Designing a minibinder against a DJ-1/PfpI domain protein

A tryptophan in a surface loop was the most distinctive residue of this site, with an aspartate on one side of it and a threonine on the other. It belonged to the target, a DJ-1/PfpI domain-containing protein from Mamiellales, and the sequence used may be just one domain of that protein. All structures and effects described here came from computer prediction, and none was measured.

Target sequence: MGGKQSKRRERTIAIVCTSADSMDGHATGAWLEEIATPYYALLDAGFAVDVVSVKGGKVPIDSASESGDFFTADCQKFYDDEDAKKALANAKALKGVKSGHYAGIYLAGGHGTCVDFLNNATLTRVIEETLAADKPVAADCHGPVALLACKKPNGDSILKGTNATCFTDAEETAVGLAEKVPVLLETEFKKLGAQFNGAADWTPNAVTDGKLVTGQNPASSKACVDAFLALLKK

Starting binder, 76 residues: MTEKEKKALKRRYEAAVEVGRETGDSELALKAFRQAAQAYAHNIPGLDKEEFEKLKQEYLAELVERLEKIAEERAQ

Predicted starting complex, target first:
């Protein structure tokens, strides 16, 4: 009976979401596909999933992600799934998260992350601890904003010399928010010495370097979680 | 629609053409345009939706023709 708790911890992933529903007056939130796609990919691979948000409770969803070409099959599956909806409505609070409970951390995007992932000391600590324990971290779209404050044990940015991607400056301009975001992620990645790997706008792109996986945009959700799963199975 | 808004939609069309050139995937390029246009329209308050949709459909038709030519060029 004692091994069951140990195995559960080794098989639980945190999907961490923003709690912000506004960025400088612009209504926003988390991006639904970037929660839904990893949620099912991880469950299908036999992992338990905790939905976590910065404040806990209801995860605000960017309404742009709930319609049209952004509302994918996994998004529909998620909204038809009462357990998934309960997890989204009752997310665990980041403040109570212990990195030792998780086999890995998956950061969902959405412009809300620019508000409460950016320079978040608790999230920075959880990411640094997870990587230091040789466990994978993934971040997609705007979720990589959380990496800007993260350091290696030697004090260098975790992005220095690291192959990585994020929502590009071109994509930010394309959605009309380049003047609203507090930082341009690609610009900041390059400033910190990342080996930036950007693909064409809205095309799937996920980059693995060590235990860090980064995805460029919502279309990268599947590639990003698949790369993350590959690291979990090692 | 303002001239700024019209130029913005044109830039999204041009970016989608480049997706087609880089990937050789016409369906990906069409999706990229529809997604970029949708995100722009969602984020711009006061946009004339009827005029935007009309212009968007004109660009989609042009994009289909342009992607067909790109596909022919790649097959040579």
């Amino acid at each position: 009976m004692g091994g069951k708790q140990s195995k559960r911890r080794e098989r639980t992933i945190a999907i961490v979401c923003t709690s912000a529903d506004s960025m400088d007056g612009h209504a926003t939130g988390a991006w639904l596909e970037e929660i839904a796609t990893p949620y099912y990919a991880l469950l299908d691979a036999g992992f338990a999933v905790d939905v976590v948000s910065v404040k806990g409770g209801k995860v605000p969803i960017d309404s742009a992600s709930e319609s049209g070409d952004f509302f994918t099959a996994d998004c529909q599956k998620f909204y038809d799934d009462e357990d998934a909806k309960k997890a989204l409505a009752n997310a665990k609070a980041l403040k109570g998260v212990k990195s030792g409970h998780y086999a890995g951390i998956y950061l969902a995007g959405g412009h809300g992350t620019c508000v409460d992932f950016l320079n978040n000391a608790t999230l920075t600590r959880v990411i640094e601890e997870t990587l230091a324990a040789d466990k994978p971290v993934a971040a997609d779209c705007h979720g990589p904003v959380a990496l800007l404050a993260c350091k290696k044990p030697n004090g260098d940015s975790i992005l220095k010399g690291t192959n990585a991607t994020c929502f590009t400056d071109a994509e930010e301009t394309a959605v009309g928010l380049a003047e609203k975001v507090p930082v341009l992620l690609e610009t900041e990645f390059k400033k910190l010495g990342a080996q930036f790997n950007g693909a064409a706008d809205w095309t799937p792109n996920a980059v693995t370097d060590g235990k860090l996986v980064t995805g460029q945009n919502p279309a990268s959700s599947k590639a990003c979680v698949d790369a993350f799963l590959a690291l979990l199975k090692k | 629609m303002t001239e700024k808004e019209k130029k913005a939609l044109k830039r999204r069309y041009e970016a989608a053409v480049e997706v087609g050139r880089e990937t050789g995937d016409s369906e990906l390029a069409l999706k990229a345009f529809r997604q970029a246009a949708q995100a722009y329209a969602h984020n711009i308050p006061g946009l004339d939706k009827e005029e935007f949709e009309k212009l968007k459909q004109e660009y989609l038709a042009e994009l289909v023709e342009r992607l067909e030519k790109i596909a022919e060029e790649r097959a040579q």

The binder's second helix made most of the starting contacts. It lay across the target's Trp202, Phe70 and Val175 and reached His26 and Leu177, while the first helix touched Thr173, Ala174 and Thr203. Each mutant carried one change to the binder and was compared with the best design so far.

Mutant 1. A36P changed an alanine in the binder's second helix that rested against the target's Trp202. It was predicted to be a large gain for binding, and it was carried forward. Pro36 kept the contact with Trp202. Nearby, the binder's Gln35 also reached Trp202, its Gln38 met Gly68, and its Arg12 traded a backbone hydrogen bond with Ala174 for a salt bridge with Asp201. Proline often strains a helix, but here its compact, nonpolar ring may have fitted the flat indole and settled the neighboring residues.

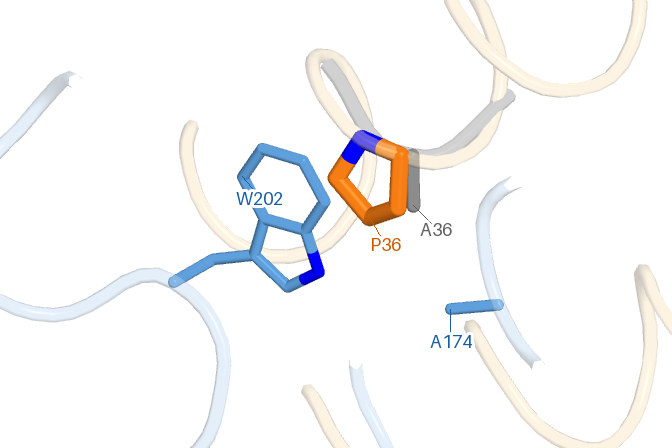
A36P is shown with the target's Ala174 and Trp202, with the old side chain in gray, the new one in orange and target residues in blue. Here and below, any dashes link polar atoms that lie close in one sampled model; only those that persist from model to model count as bonds in the text.

Mutant 2. R66E reversed the charge of a residue in the binder's third helix that had no lasting contact with the target. The computed affinity was on par with the best design so far, so Arg66 stayed. The glutamate made no steady contact either, which probably explained the indifference.

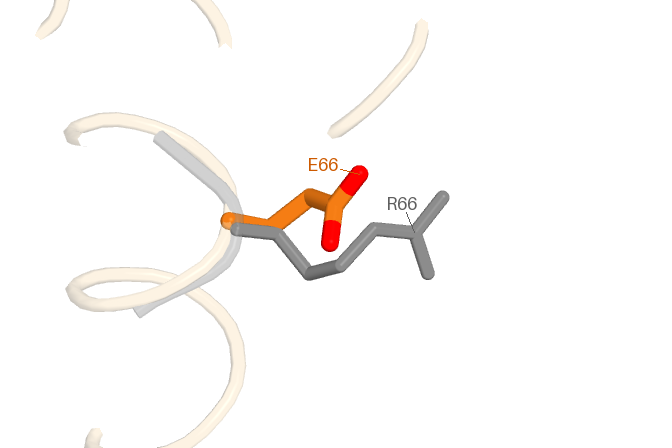
R66E is shown with no target residue close enough to be drawn.

Mutant 3. P36E put a glutamate in place of the binder's proline against Trp202. The prediction was a steep decline from the best design so far, and the change was dropped. Glu36 hydrogen-bonded to Trp202 and touched Ala174 and Asp201, but this brought two negative charges together. The binder's Arg12 also lost its salt bridge with Asp201. Repulsion and extra length probably outweighed the new hydrogen bond.

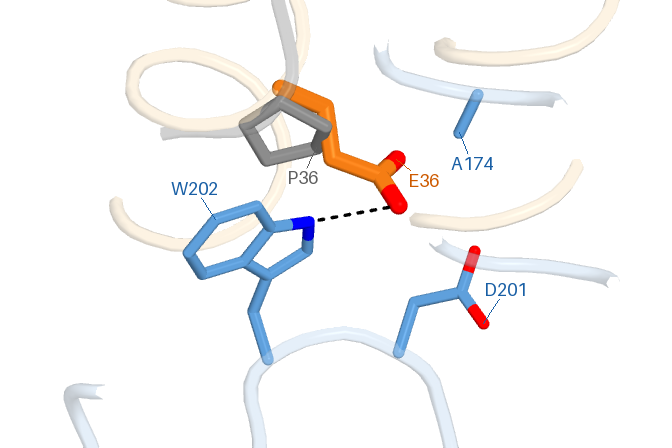
P36E is shown with the target's Ala174, Asp201 and Trp202.

Mutant 4. R34M replaced a second-helix arginine of the binder that lay against the target's Asp69. It was predicted to be detrimental to binding, and Arg34 was retained. The methionine only grazed Asp69. A long, positive side chain seemed to suit this acidic neighbor better, even though the salt bridge seen in the starting design was no longer evident in the best design so far.

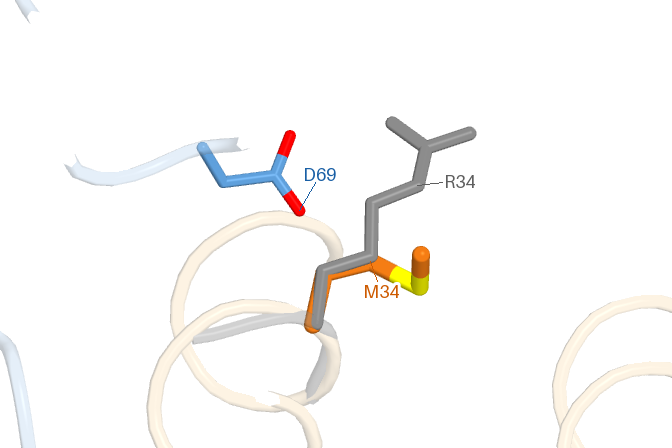
R34M is shown with the target's Asp69.

Mutant 5. R12I changed the binder's first-helix arginine, which touched Ala174 and formed the salt bridge with Asp201. Following this change, the binder was predicted to bind more strongly, and the design with Pro36 and Ile12 became the best so far. Ile12 kept the Ala174 contact and gave up the salt bridge, while a new one appeared between the binder's Lys4 and the target's Glu179. A nonpolar side chain may have covered the methyl group of Ala174 more economically than a flexible, charged one that is costly to strip of water.

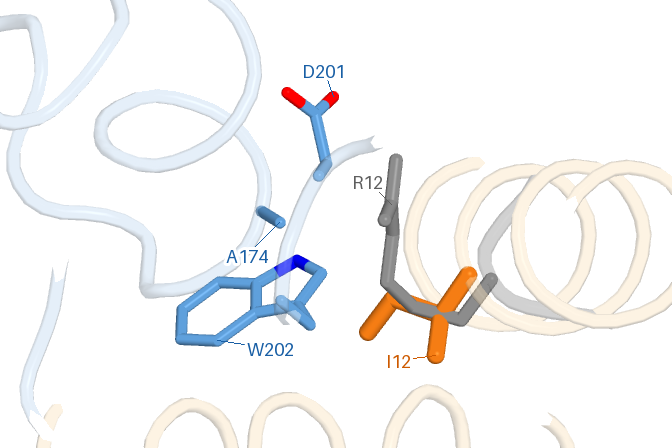
R12I is shown with the target's Ala174, Asp201 and Trp202.

Mutant 6. H42W enlarged a histidine in the binder's second helix that hydrogen-bonded to the target's Ser63 and touched Ala64. In the model, this mutant bound far less strongly than the best design so far, and it was discarded. Trp42 touched both residues but made no hydrogen bond to Ser63. The smaller ring probably offered a polar atom in the right place, which extra surface could not replace.

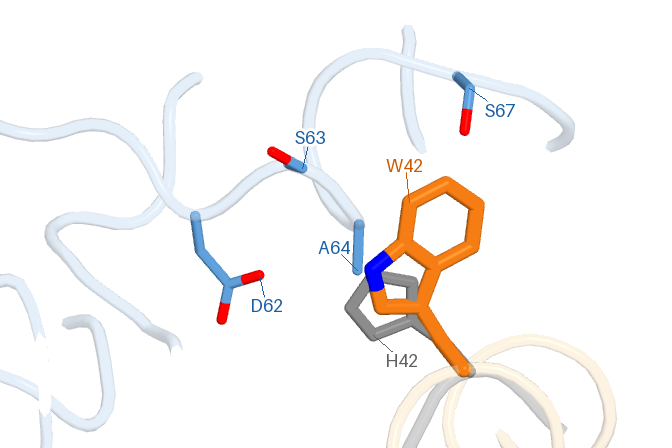
H42W is shown with the target's Asp62, Ser63, Ala64 and Ser67.

Mutant 7. P36F placed an aromatic ring where the binder's proline met Trp202. It was a predicted loss for binding, so proline stayed. Phe36 spread over Glu171, Ala174, Val175, Asp201 and Trp202, while the binder's Arg34 lost touch with Asp69. The wider reach suggested a ring too bulky for the space, nudging the helix out of position.

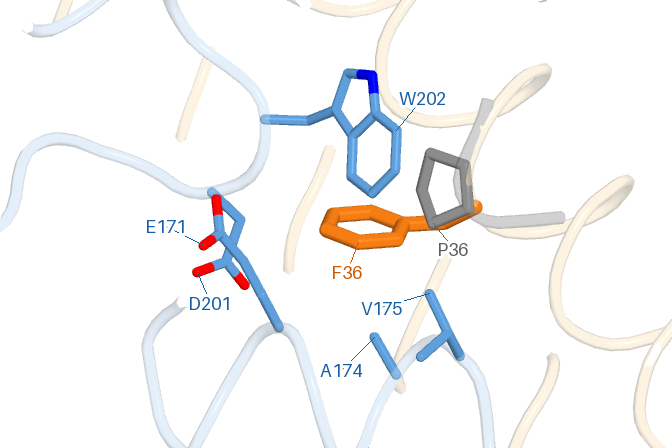
P36F is shown with the target's Glu171, Ala174, Val175, Asp201 and Trp202.

Mutant 8. A39H changed a second-helix alanine of the binder that nestled against the target's Phe70 and Val175. In silico, affinity declined relative to the best design so far, and the change was not kept. His39 held both contacts and extended to the target's Trp31. A polar ring was probably a poor match for this hydrophobic recess, where a methyl group had sufficed.

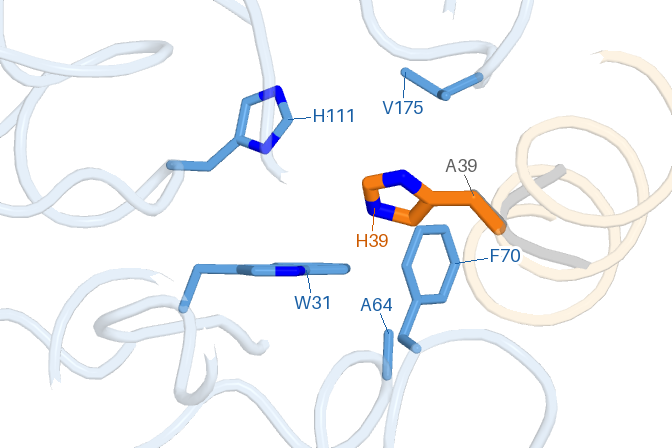
A39H is shown with the target's Trp31, Ala64, Phe70, His111 and Val175.

Mutant 9. P36N swapped the binder's proline beside Trp202 for a small, neutral amide. Predicted affinity fell below that of the best design so far, and Pro36 remained. Asn36 touched Ala174 and hydrogen-bonded to Asp201 and Trp202. Elsewhere, the binder's Arg34 and Gln35 lost a contact and a hydrogen bond, respectively, with Asp69, and its Gln38 left Gly68. Since glutamate, phenylalanine and asparagine all trailed proline, the position seemed to favor a side chain that was both compact and nonpolar.

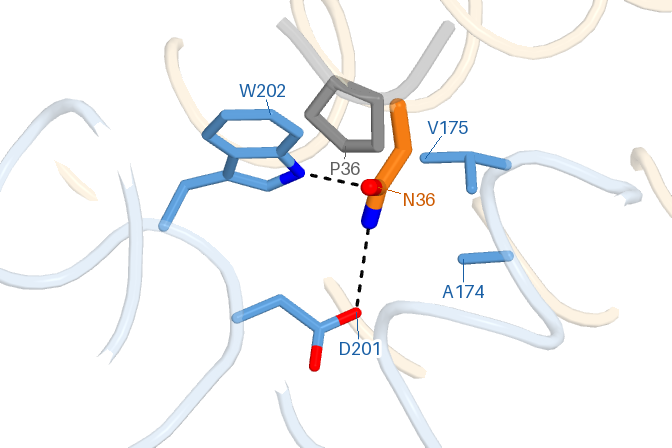
P36N is shown with the target's Ala174, Val175, Asp201 and Trp202.

Mutant 10. A39E introduced an acid at the binder's alanine facing Phe70 and Val175. Applied to this binder, it was expected to harm binding, and it was set aside. Like histidine, glutamate kept those contacts and reached Trp31. Burying a charge among nonpolar groups is costly, but both replacements were larger as well as more polar than alanine, so either property could have been responsible.

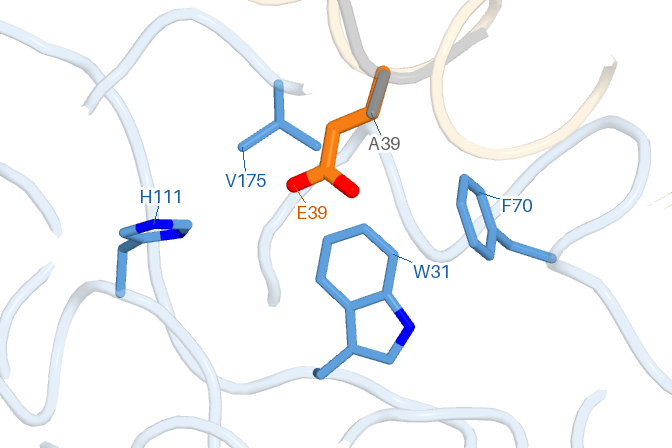
A39E is shown with the target's Trp31, Phe70, His111 and Val175.

Mutant 11. R66E again replaced the binder's third-helix arginine, which made no regular contact with the target, now in the design carrying Ile12. The modelled binding was about as strong as before, and the change was not adopted. Glu66 once more stayed clear of the target, consistent with a position outside the interface.

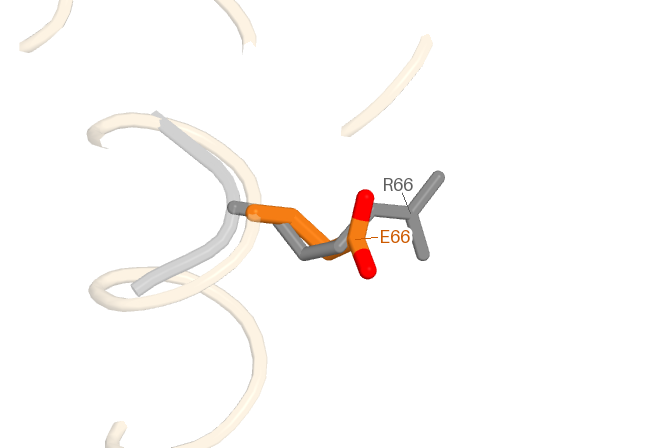
R66E, in the Ile12 design, is shown with no target residue near enough to appear.

Mutant 12. A32L lengthened a second-helix alanine of the binder that only brushed Asp201 and Trp202. This mutant was predicted to bind much less strongly than the best design so far, so Ala32 stayed. Leu32 pressed against both residues, and the binder's Leu28 lost its contact with Thr203. What looked like a gap to fill may have been clearance that the helix needed to sit close to this loop.

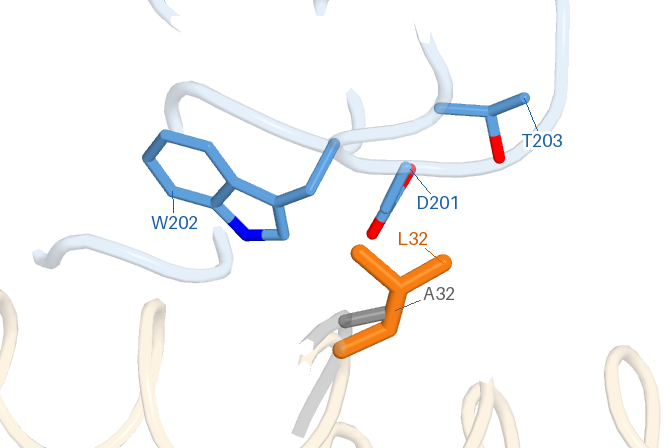
A32L is shown with the target's Asp201, Trp202 and Thr203.

Mutant 13. K4A shortened the lysine in the binder's first helix that formed the salt bridge with Glu179. It was computed to be binding-neutral, and Lys4 was left in place. The alanine had no stable contact with the target. The salt bridge therefore seemed to be worth little, as is common for ion pairs exposed to water, and was unlikely to explain the gain in mutant 5.

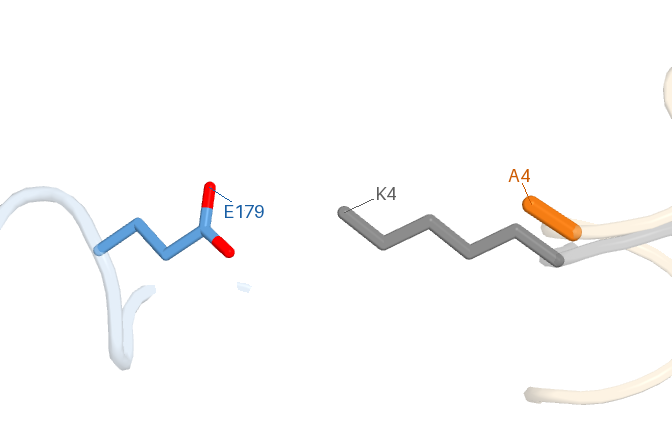
K4A is shown with the target's Glu179.

Mutant 14. N43Q added a methylene to the binder's second-helix asparagine, which touched His26 and Leu177 and hydrogen-bonded to both His26 and the backbone of Val175. Computed affinity dropped sharply relative to the best design so far, and the change was rejected. Gln43 kept the interactions with His26 and Leu177 but lost the bond to Val175, and the binder's Lys4 parted from Glu179. Asparagine apparently had just the length needed to bridge its two hydrogen-bond partners.

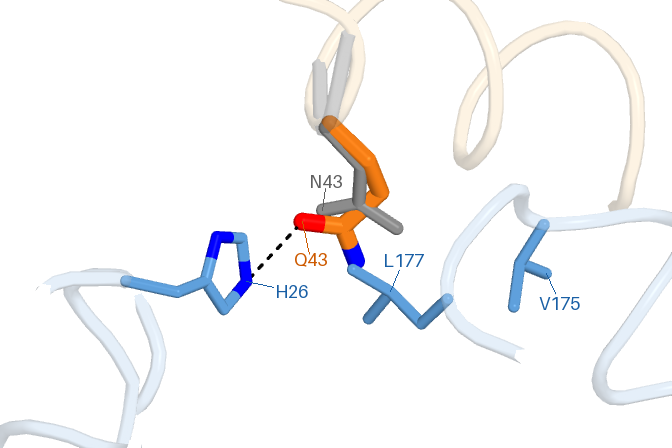
N43Q is shown with the target's His26, Val175 and Leu177.

Mutant 15. A61P put a proline into the binder's third helix, at an alanine with no persistent target contact. The prediction showed no real departure from the best design so far, which kept Ala61. Pro61 also stayed off the target, and a new hydrogen bond from the binder's Gln38 to the backbone of Ala64 brought no evident benefit. This result did not establish that the helix would tolerate proline in a real protein.

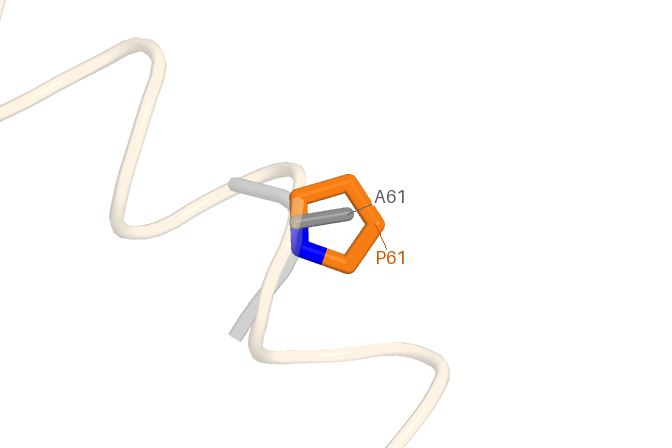
A61P is shown with no target residue within drawing range.

Mutant 16. N43W set a tryptophan in place of the binder's asparagine that linked His26 to the Val175 backbone. It was predicted to be strongly detrimental to binding and was not carried forward. Trp43 touched His26, Trp31, Asp62, Ala64, His111, Val175 and Leu177, but made neither hydrogen bond, and the binder's Lys4 again lost Glu179. Together with glutamine, it suggested that precise polar geometry mattered more here than contact area.

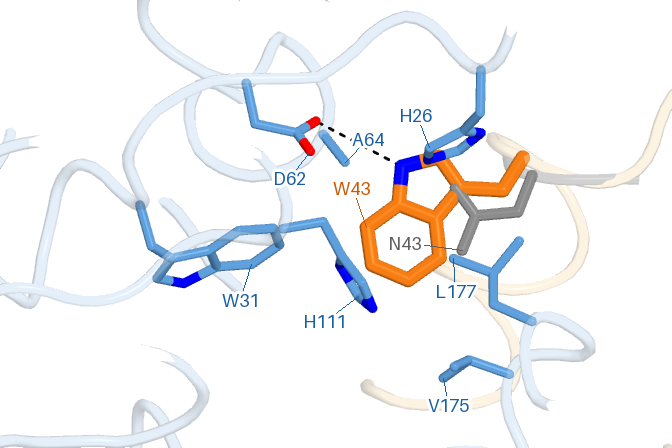
N43W is shown with the target's His26, Trp31, Asp62, Ala64, His111, Val175 and Leu177.

Mutant 17. K4H exchanged the binder's lysine paired with Glu179 for a histidine. Following this change, the binder was expected to bind about as strongly as before, and Lys4 stayed. His4 made no lasting contact, while the binder's Gln38 gained a hydrogen bond to the Ala64 backbone. As with alanine, the salt bridge appeared dispensable.

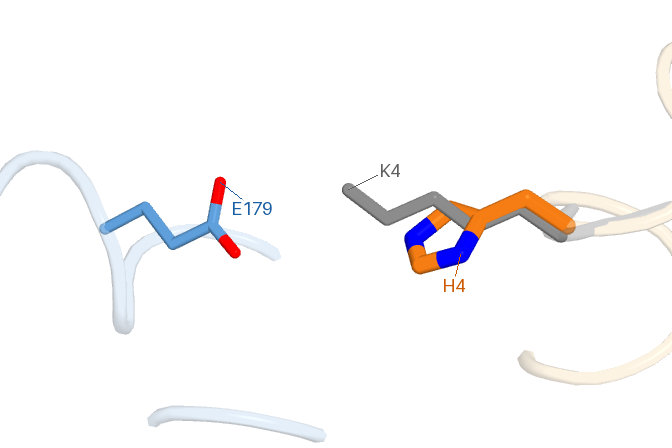
K4H is shown with the target's Glu179.

Mutant 18. L28F changed a second-helix leucine of the binder that leaned on the target's Thr203. The mutant seemed, by prediction, to bind less strongly than the best design so far, and Leu28 was kept. Phe28 lay against Pro204 instead of Thr203. The rigid ring may have fitted this loop less well, although the contacts alone did not settle the reason.

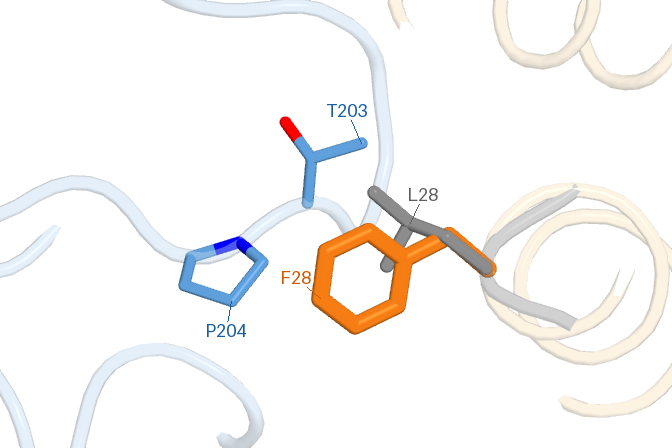
L28F is shown with the target's Thr203 and Pro204.

The best design overall was mutant 5, which combined A36P and R12I. It had a confidently modelled interface and was predicted to bind far better than the starting binder.

Final sequence: MTEKEKKALKRIYEAAVEVGRETGDSELALKAFRQPAQAYAHNIPGLDKEEFEKLKQEYLAELVERLEKIAEERAQ

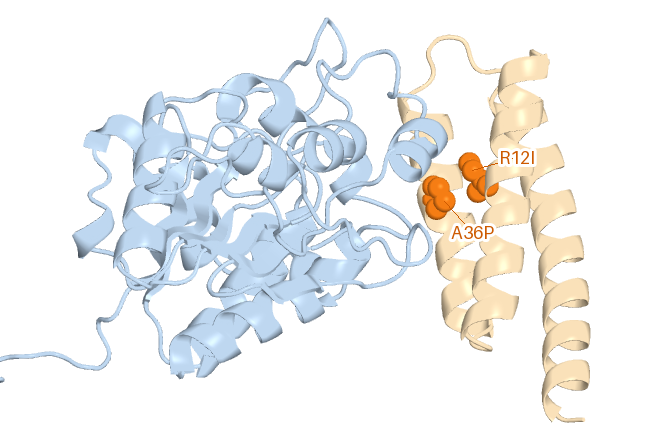
The whole final complex is shown with the target in pale blue, the binder in pale orange and the side chains that differ from the start as orange spheres.

The predictions favored a binder whose second helix sat close to the target on compact side chains: proline at position 36 against Trp202, alanine at 32 beside Asp201 and Trp202, and alanine at 39 against Phe70 and Val175. They also favored well-placed polar groups, with the binder's Asn43 bridging His26 and the Val175 backbone, its His42 bonded to Ser63 and its Arg34 beside Asp69. Aliphatic side chains were preferred at position 12, against Ala174, and position 28, against Thr203.

The binder's Gln35 and Gln38 hydrogen-bonded to the backbone of the target's Ser67 to Asp69 loop, its Val19 touched Thr203, and its Tyr40 and Ile44 met Gly176, but none of these was varied. Positions 4, 61 and 66 were indifferent to the changes tried. The predictions argued against an acid near Asp201, larger polar groups against Phe70 and Val175, and added bulk at positions 28, 32, 36, 42 and 43, even when it touched more of the target.